The antibody fragment studied here covers a surface made largely of β-strands on a FlgD/Vpr Ig-like domain-containing protein from a Gemmatimonadota bacterium. Hydrophobic side chains lie there among arginines and exposed backbone groups, with loops at the margins.

Target sequence: MHANAPNPFNAETIISFDLPDAGEARLAVFNLAGQQVAQLIDRPLDAGHHTYRWNARTDDGRPLATGVYLYRLEALGMIRSGKRLLLR

Starting antibody: VH: QVQLLESGGKLVKPGGSLRLSCAASGFTFSDYSMIWIRQAPGKGLEWISYINHDSSEIIYADSLMGRFTISRDNAKNSLYLQMNSLRTEDTAVYYCARGDPSGLRFFFSPDDFMHWGQGTLVTVSS VL: DIVMTQSPLSLPVTPGEPASISCRSSQSLVDSIGDNYLEWYLQKPGQSPQLLIYLASNRASGVPDRFSGSGSGTDFTLKISRVEAEDAGVYYCMQTWEDLGTFGGGTKVEIK

The predicted pose of the binder on its target:
């Protein structure tokens, strides 16, 4: 059950990425204060294309508010980091 | 496999107008922000415009002074730059570039950094 | 706009010698988890720029380990430990803090 809002807070976030080889993958989301609010992926994955649905909740199930969040994806010795606006 | 192909660059007189196109393939165009970057002969690189995946965020460099309009057609996998009131200082190679994924998607790939086209030359001269 | 200032403008280098390029931003590029939104590019004559370093210090795939990036906040450095002939070209830093990025003015590396 997600928050009963008529607009963007009802949409799931889709996370997609490609791994050229099998390996460990870690994806975490942080608030602007640098506190980790979710760890979405922390496991070995096969090579190929990966798609995950995320419900925009903290690890303990609390919905994240609308706002800017930081993400960090690490795999195969590579890092992607950036900012995303979550519309809840 | 990401490919970006700019077209439309040519010789134009000062005060004229020109529309550049960028055809995209090899990726889901509607998932990505897009960028125009230019380089005047013998000069450095300049970001001139940004558009997010659904055109809800559009940003121009102050140097354009409202003369250019960026747009995209996600059904045609195409990015455009309408250039009006052209000046000799607008002479440059214009690059189409794929920016970061936008919207509700996150992407990661070894080739998923900013990808550049080969550029199209615009010459503004009398 | 975030202003990116590179020095030197031109850098003649003897093959086999080190090279160092400075980039300074008008505001901090480090976020609260320690990532610096700064990239380094090399543009060889007649080519589109190619990525060398991302997030200030990480080499892009296929970039030789003689290239290294360092720095945080407003001050960044690209080093080439032993310059080779193929390293000639113009080097640019670029901030990715904002959705509309900005480049430094470029540093032309020439092999003597």
């Amino acid at each position: 059950m997600h928050a009963n809002a008529p607009n963007p807070f009802n949409a799931e976030t889709i996370i997609s990425f490609d791994l050229p080889d099998a390996g460990e993958a870690r994806l975490a989301v942080f608030n602007l204060a640098g506190q980790q609010v979710a760890q979405l992926i922390d496991r070995p994955l096969d090579a190929g294309h990966h798609t995950y649905r995320w419900n925009a909740r903290t690890d303990d199930g609390r919905p994240l508010a609308t706002g800017v969040y930081l993400y960090r994806l690490e795999a195969l010795g590579m890092i992607r980091s950036g900012k995303r606006l979550l519309l809840r | 496999q990401v490919q970006l192909l700019e077209s439309g660059g040519k010789l134009v007189k000062p005060g004229g107008s020109l529309r550049l196109s960028c055809a995209a393939s090899g990726f889901t165009f509607s998932d990505y922000s897009m960028i125009w970057i230019r380089q005047a002969p013998g000069k450095g690189l300049e970001w001139i415009s940004y558009i997010n995946h659904d055109s809800s965020e559009i940003i121009y460099a102050d140097s354009l002074m409202g003369r250019f309009t960026i747009s995209r057609d996600n059904a045609k996998n195409s990015l455009y730059l309408q250039m009006n009131s052209l000046r000799t200082e607008d002479t440059a190679v214009y690059y189409c570039a794929r920016g970061d994924p936008s919207g509700l998607r996150f992407f990661f790939s070894p080739d998923d950094f900013m990808h550049w086209g080969q550029g199209t030359l615009v010459t503004v001269s009398s | 706009d975030i202003v990116m200032t590179q020095s030197p403008l031109s850098l003649p280098v003897t093959p086999g010698e080190p090279a160092s390029i400075s980039c300074r931003s008008s505001q901090s590029l480090v976020d609260s988890i320690g990532d610096n939104y700064l990239e380094w590019y090399l543009q060889k004559p007649g080519q589109s720029p190619q990525l060398l370093i991302y997030l200030a210090s990480n080499r892009a795939s296929g970039v030789p380990d003689r290239f290294s990036g360092s720095g945080s906040g407003t001050d960044f450095t690209l080093k080439i430990s032993r310059v080779e002939a193929e390293d000639a070209g113009v080097y640019y830093c670029m901030q990715t803090w904002e959705d509309l990025g900005t480049f430094g003015g470029g540093t032309k590396v020439e092999i003597k």

Heavy- and light-chain residues carry the prefixes H: and L:, and target residues carry none. Numbering runs sequentially along each chain, without a standard antibody scheme. All structures and binding changes here come from computer prediction, not measurement.

At the start, CDR-H3 lies along the strands, with H:F106 against I15 and Y71 and H:F108 against L73 and M78. CDR-L1 covers F30, L70 and R72. Each mutant is built from and compared with the template, meaning the best design so far.

## Mutant 1: CDR-L1 and CDR-L2

With L:I33V, L:D35S and L:N58R, predicted binding is much weaker. In the template, L:I33 nestles among F30, G34, L70 and R72, L:D35 forms a salt bridge with R72 and a hydrogen bond with S81, and L:N58 grazes I79. The mutant cannot be placed reliably. Trimming a hydrophobic contact and removing the negative charge beside R72 could each contribute.

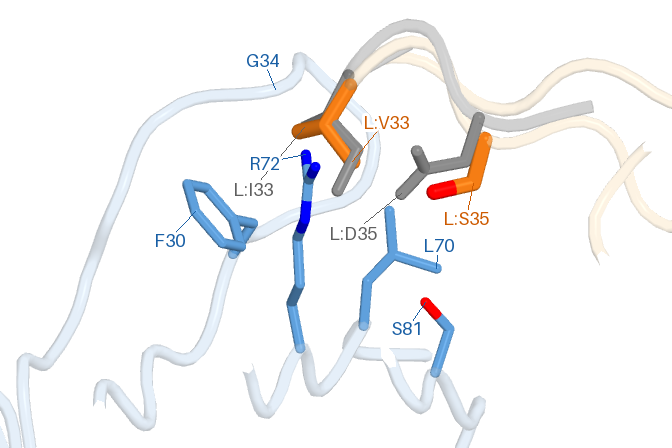
L:I33V and L:D35S near F30, L70, R72 and S81, with old side chains gray, new ones orange and target residues blue. Each close-up shows one of several predicted models, with close polar atoms joined by dashes; the description keeps to bonds found in a majority of the models.

## Mutant 2: CDR-H2

H:E57Q is favored by the calculation. The glutamate has no consistent partner, whereas the glutamine hydrogen-bonds to N7 and the backbone of A5. An amide can donate hydrogen bonds as well as accept them, which probably suits this uncharged loop. H:Y50 and H:N52 also reach N7 and H:I59 meets A3, although L:Y37 leaves K83. This mutant becomes the template.

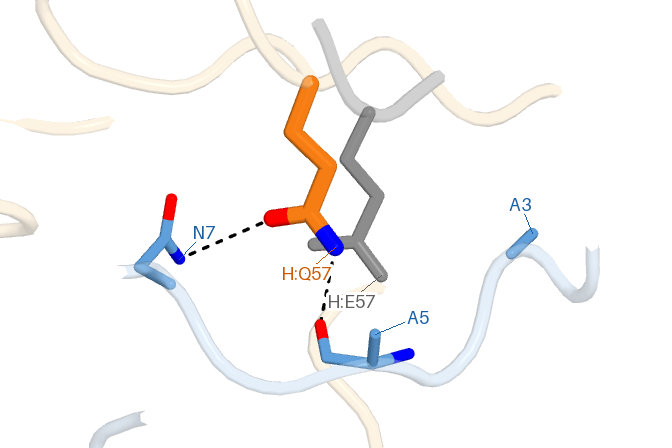
H:E57Q with A3, A5 and N7.

## Mutant 3: light-chain framework

L:Y54L makes the modelled interface deteriorate sharply. The tyrosine rests against I79 and hydrogen-bonds to its backbone, while leucine, with no hydroxyl to offer, lies against R80 instead. Heavy-chain bonds to A5 and N7 disappear too, suggesting that this framework residue helps position the whole antibody. The template keeps its tyrosine.

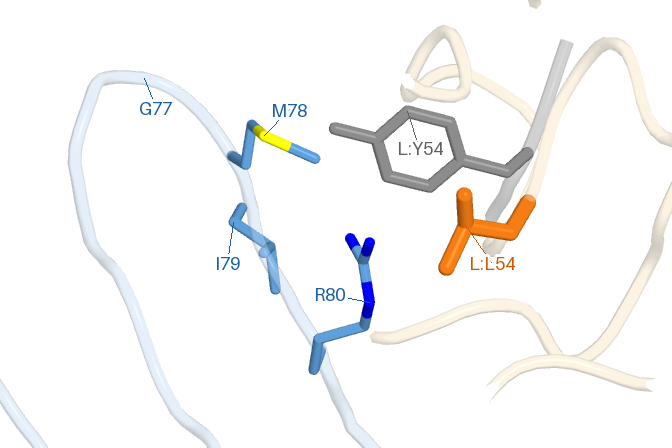
L:Y54L beside M78, I79 and R80.

## Mutant 4: CDR-H3, CDR-L1 and CDR-L2

The combination of H:R105Y, L:Y37I and L:N58D is strongly disfavored by the calculation. Originally H:R105 only brushes S16 and L:N58 only brushes I79, but L:Y37 sits against G82. No dependable arrangement emerges for the mutant. A branched isoleucine may cover glycine less well than a flat ring does, though the three effects cannot be separated.

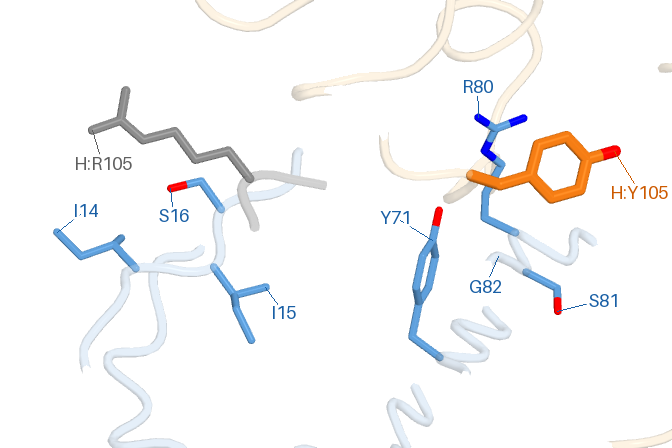
H:R105Y, overlaid on the template's pose, near I15, S16 and Y71.

## Mutant 5: CDR-H3 and CDR-L3

H:S102G, H:R105K and L:D99Y together give far weaker predicted binding. Glycine gives up the serine's contact with N7. The lysine skims R84 instead of S16, and the tyrosine skims K83 instead of A5, P6 and N7. Bonds from H:N52 and H:Q57 to N7 also go, as does the contact of H:P110 with M78. A looser hold on the N7 loop is a plausible cause.

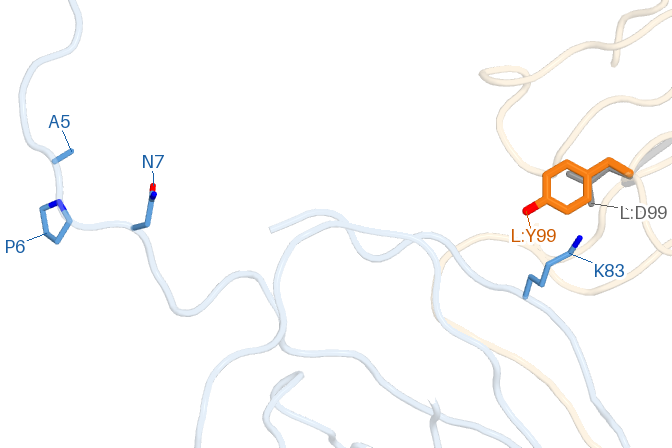
L:D99Y with A5, P6, N7 and K83.

## Mutant 6: CDR-H3

After H:D112E alone, the modelled interface is far poorer. The aspartate forms a salt bridge with R80, and the glutamate variant yields no trustworthy complex. Since the charge is unchanged, the extra methylene presumably fits this part of the loop badly. Even a conservative substitution can be costly.

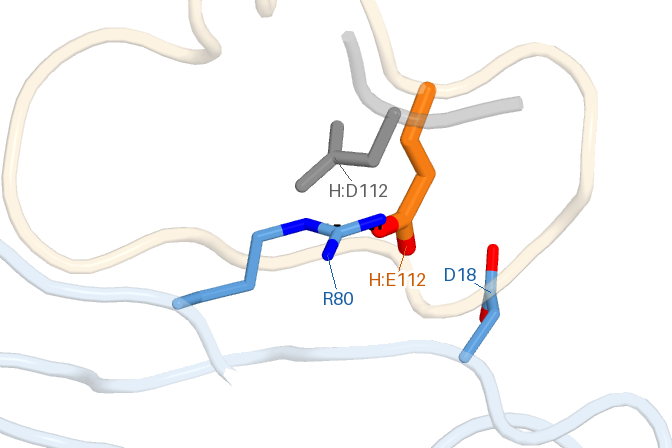
H:D112E with D18 and R80.

## Mutant 7: CDR-H3 and CDR-L1

Introducing H:G103M, L:D31E and L:I33P weakens predicted binding greatly. In the template, the backbone of H:G103 hydrogen-bonds to R84, while L:D31 and L:I33 both lean on L70. The mutant's position on the target is uncertain. Methionine adds bulk where there was no side chain, and proline restricts the CDR-L1 backbone, so either could distort a contacting loop.

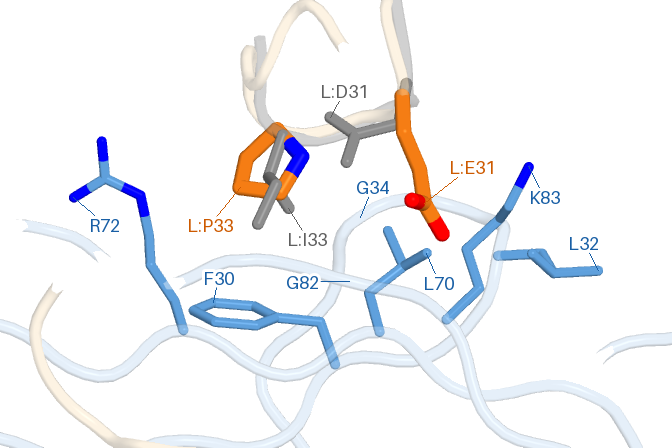
L:I33P and L:D31E, overlaid on the template's pose, near F30, G34, L70 and R72.

## Mutant 8: CDR-H2, CDR-H3 and CDR-L1

For H:I59L, H:D112E and L:D35I, the calculation is heavily unfavorable. H:L59 loses A3, and L:I35 still touches S81 but can neither hydrogen-bond to it nor pair with R72. The antibody shifts, gaining CDR-H3 contacts with Y71, R80 and R84 while losing bonds to A5 and N7. Here H:E112 does keep the R80 salt bridge, so glutamate can reach the arginine, and its poor showing alone remains only partly explained.

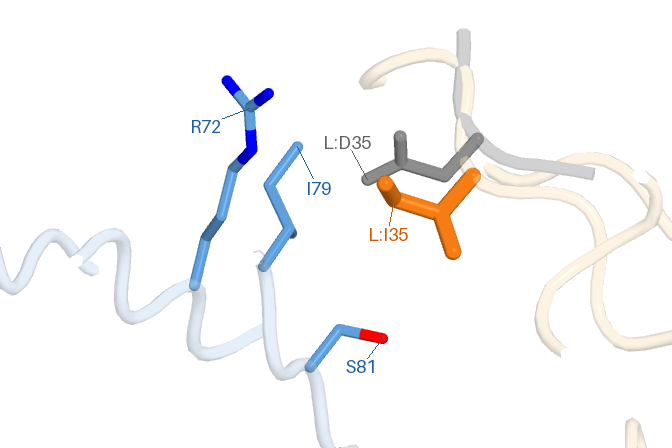
L:D35I beside R72, I79 and S81.

## Mutant 9: CDR-H3, CDR-L1 and CDR-L3

The modelled interface deteriorates with H:F108T, L:S32P and L:W97S. The phenylalanine spans L19, L73, A75 and R80, whereas the small threonine meets Y71 and L73. Proline touches L32 and L70 but forfeits the serine's hydrogen bonds to the backbone of L32 and G34. L:S97 lacks the backbone bond that tryptophan makes to K83. A new backbone pairing between H:F106 and I14 apparently cannot offset these losses.

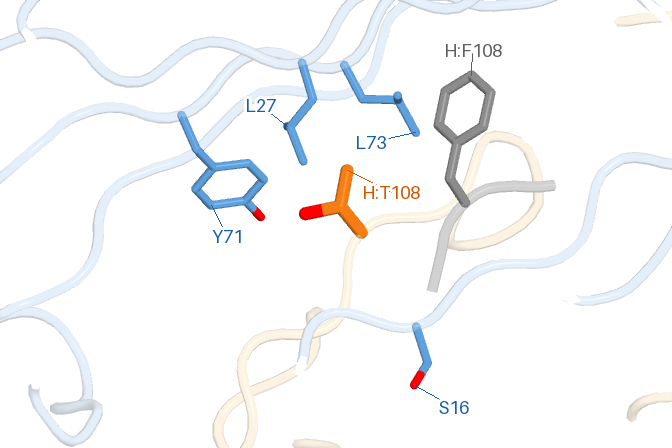
H:F108T near Y71 and L73, with the template overlaid on the mutant's pose.

## Mutant 10: CDR-H1, CDR-H3 and CDR-L2

With H:S33D, H:F108L and L:N58Y, predicted binding is stronger. H:D33 hydrogen-bonds to N7, where serine had no lasting contact. H:L108 retains the phenylalanine's partners, adds M78 and pairs its backbone with D18, perhaps because leucine lets the loop settle closer. L:Y58 turns a glancing contact with I79 into real packing.

Elsewhere, H:F106 exchanges I15 for F17 and H:Q57 lets go of N7. Each substitution adds a contact, so none can take sole credit. All three enter the template.

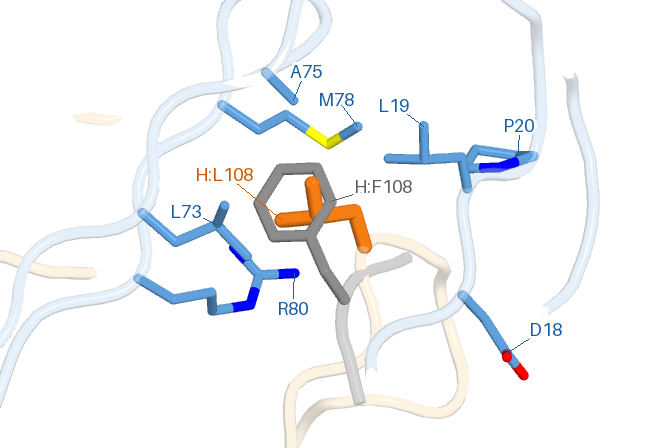
H:F108L among D18, L19, L73, A75, M78 and R80.

## Mutant 11: CDR-H3, light-chain framework and CDR-L3

H:G103E, L:Y54F and L:W97F are disfavored by a wide margin. The original residues hydrogen-bond to R84, I79 and K83, respectively, and the mutant has no reliable predicted position. Phenylalanine keeps the ring of L:Y54 but, like leucine, lacks its hydroxyl. That fits a need for the hydrogen bond, although replacing the glycine or shrinking the tryptophan could matter as much.

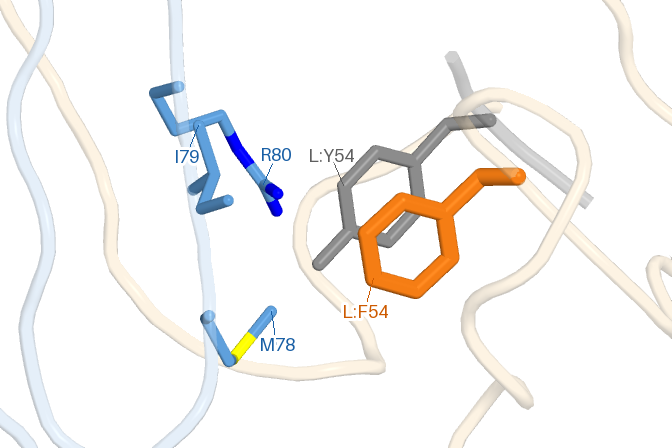
L:Y54F beside M78, I79 and R80.

## Mutant 12: CDR-L3

L:D99N leaves predicted binding essentially unchanged. The aspartate touches P6 and hydrogen-bonds to the backbone of N7, while asparagine bonds to the backbone of A5. H:L104 gains R84, but H:N52 loses N7 and L:W97 no longer lies against K83. The exchanges seem to balance, suggesting that charge is dispensable here. The template stays as it is.

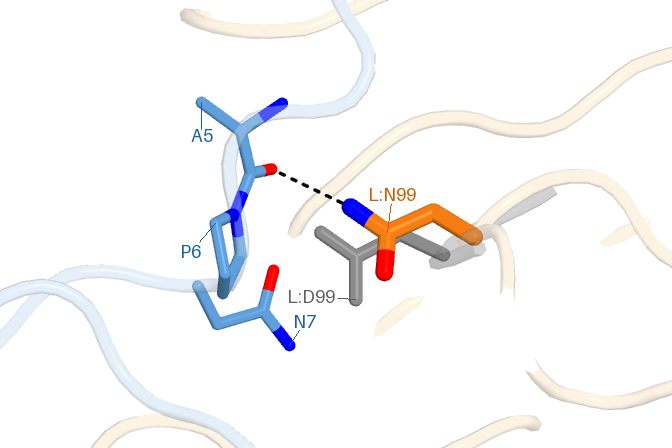
L:D99N with A5, P6 and N7.

## Mutant 13: CDR-H2 and CDR-L1

Combining H:Q57N, L:S32N and L:I33W causes a severe deterioration of the modelled interface. H:Q57 reaches the backbone of A5 and P6, L:S32 reaches that of L32 and G34, and L:I33 fits between F30 and L70. The prediction settles on no convincing complex. A shorter amide may fall short of the A5 loop, and tryptophan may overcrowd the isoleucine's site.

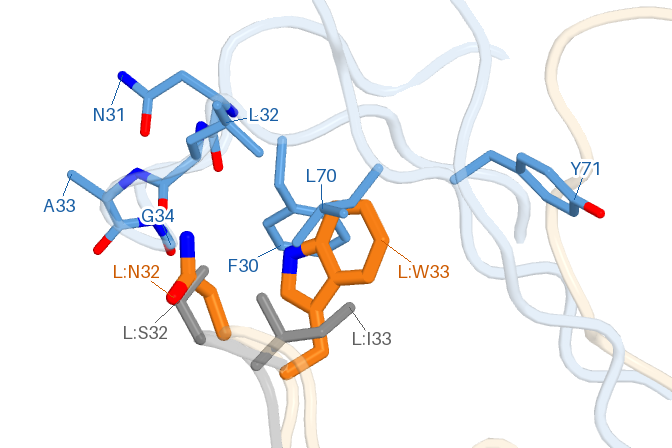
L:I33W and L:S32N, overlaid on the template's pose, near F30, L32, G34 and L70.

## Mutant 14: CDR-H3

The calculation is indifferent to H:R105Q. Arginine and glutamine both just graze S16, and losing a backbone bond from H:F107 to R80 has no evident cost. This side chain appears peripheral despite its place within a contacting loop. The substitution is not carried forward.

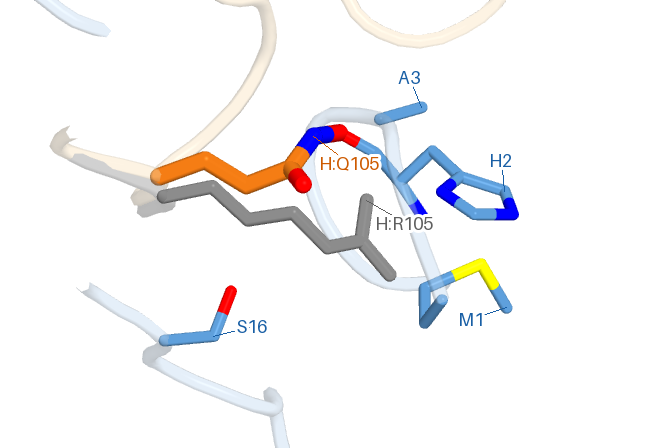
H:R105Q near M1, H2, A3 and S16.

## Mutant 15: CDR-H3 and CDR-L3

When H:P101D, H:L104F and L:D99N are combined, the modelled interface improves. H:D101 keeps the proline's backbone bond to R84 and adds one to N7. H:F104 preserves contact with F9 and I15 and the backbone pairing with S16, while exchanging W54 for Y71 and R84, surfaces well suited to an aromatic ring. L:N99 again bonds to the backbone of A5.

H:D100 now forms a salt bridge with R84 and L:Y54 bonds to R80, although H:N52 releases N7. Because L:D99N was neutral alone, the heavy-chain pair is the likelier source of the gain, but neither is tested separately. The template takes all three.

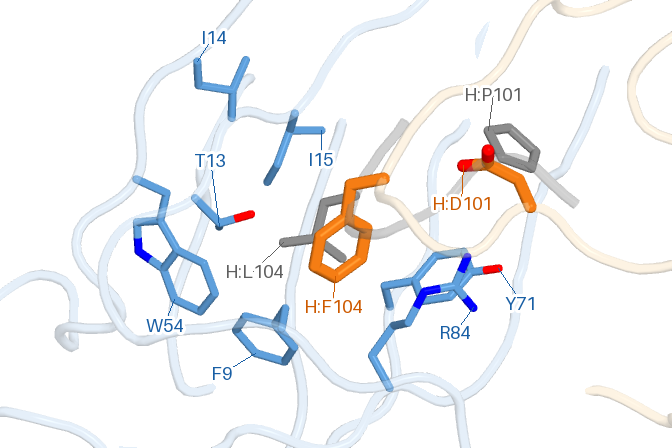
H:L104F and H:P101D with F9, I15, W54, Y71 and R84.

## Mutant 16: CDR-H3 and CDR-L3

H:F104K, H:L108V and L:E98S leave predicted binding much weaker. Lysine abandons the phenylalanine's contacts, including the backbone pairing with S16, and merely brushes I14. Valine touches L73 in place of L19, P20, M78 and R80, while L:S98 still meets N4. Backbone bonds to N7 and R84 also vanish. A positive charge is probably ill suited to a hydrophobic patch bordered by arginine.

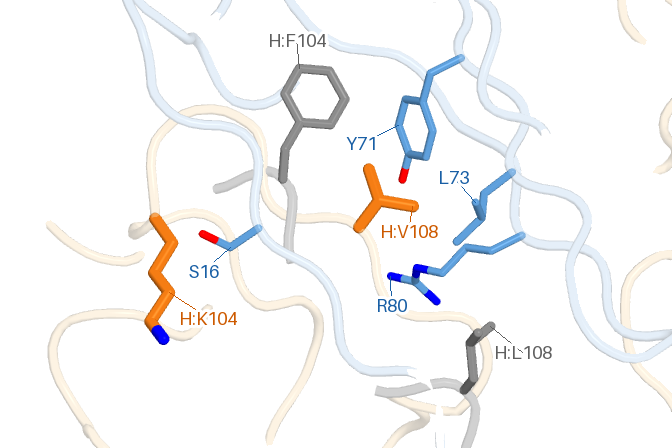
H:L108V and H:F104K near S16, Y71, L73 and R80, with the template overlaid on the mutant's pose.

## Mutant 17: CDR-L1

On its own, L:Y37D is strongly disfavored. The tyrosine lies across G82 and K83, and with aspartate the antibody cannot be positioned with any certainty. A nearby lysine might seem to invite an acid, but the result suggests that the ring's broad surface matters more, consistent with the mutant carrying isoleucine here.

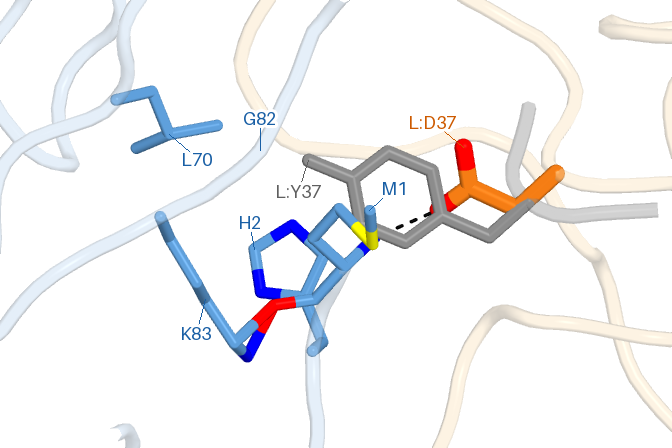
L:Y37D near L70, G82 and K83.

## Mutant 18: CDR-H3 and CDR-L1

Predicted binding is weaker with H:S102D, H:L108V and L:S32T. H:D102, like the serine, only skims N7 and R84, and L:T32 preserves the bonds to the backbone of L32 and G34. H:V108 touches L19, L73 and A75 and pairs with the D18 backbone, but misses P20, M78 and R80. The H:D100 salt bridge and the H:G103 bond to R84 are lost, along with the H:D101 bond to N7. These losses may outweigh new contacts elsewhere, and the template is retained.

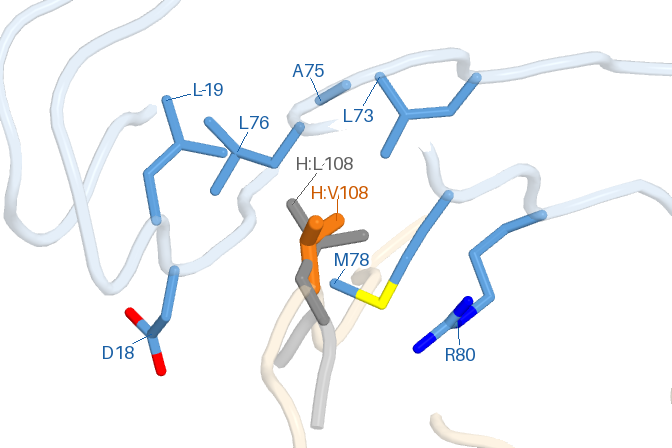
H:L108V among D18, L19, L73, A75, M78 and R80.

## The resulting design

The best design is mutant 15, which carries H:S33D, H:E57Q, H:P101D, H:L104F, H:F108L, L:N58Y and L:D99N. Its predicted binding is far stronger than that of the starting antibody, and its interface is modelled with confidence.

Final sequence: VH: QVQLLESGGKLVKPGGSLRLSCAASGFTFSDYDMIWIRQAPGKGLEWISYINHDSSQIIYADSLMGRFTISRDNAKNSLYLQMNSLRTEDTAVYYCARGDDSGFRFFLSPDDFMHWGQGTLVTVSS VL: DIVMTQSPLSLPVTPGEPASISCRSSQSLVDSIGDNYLEWYLQKPGQSPQLLIYLASYRASGVPDRFSGSGSGTDFTLKISRVEAEDAGVYYCMQTWENLGTFGGGTKVEIK

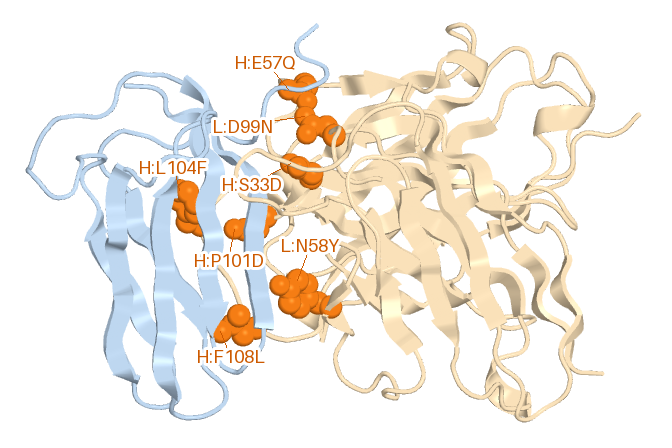
The whole final complex, with the target pale blue, the antibody pale orange and side chains that differ from the start as orange spheres.

Against this target, the predictions favor a CDR-H3 that pairs its backbone with S16 and D18 and covers the adjoining hydrophobic surface. The best design uses aromatic rings at H:104 and H:106 around F9, I15, F17 and Y71, and leucine at H:108 against L19 and M78. Aspartates at H:100, H:112 and L:35 meet R84, R80 and R72, respectively. The loop around A5 and N7 suits hydrogen-bonding side chains, most clearly glutamine at H:57, joined by H:D33 and L:N99.

On the light chain, the predictions favor keeping tyrosine at L:37 over G82 and K83, and at L:54 against I79. Isoleucine at L:33, a small hydroxyl at L:32 and tryptophan at L:97 also look worth preserving, as does glycine at H:103, though these are only altered in combinations. Glutamine is tolerated at H:105.

The clearest substitutions to avoid are L:Y54L, L:Y37D and H:D112E, each strongly disfavored alone. With less certainty, the predictions also argue against a positive charge at H:104, side chains smaller than leucine at H:108 and removal of the acid at L:35.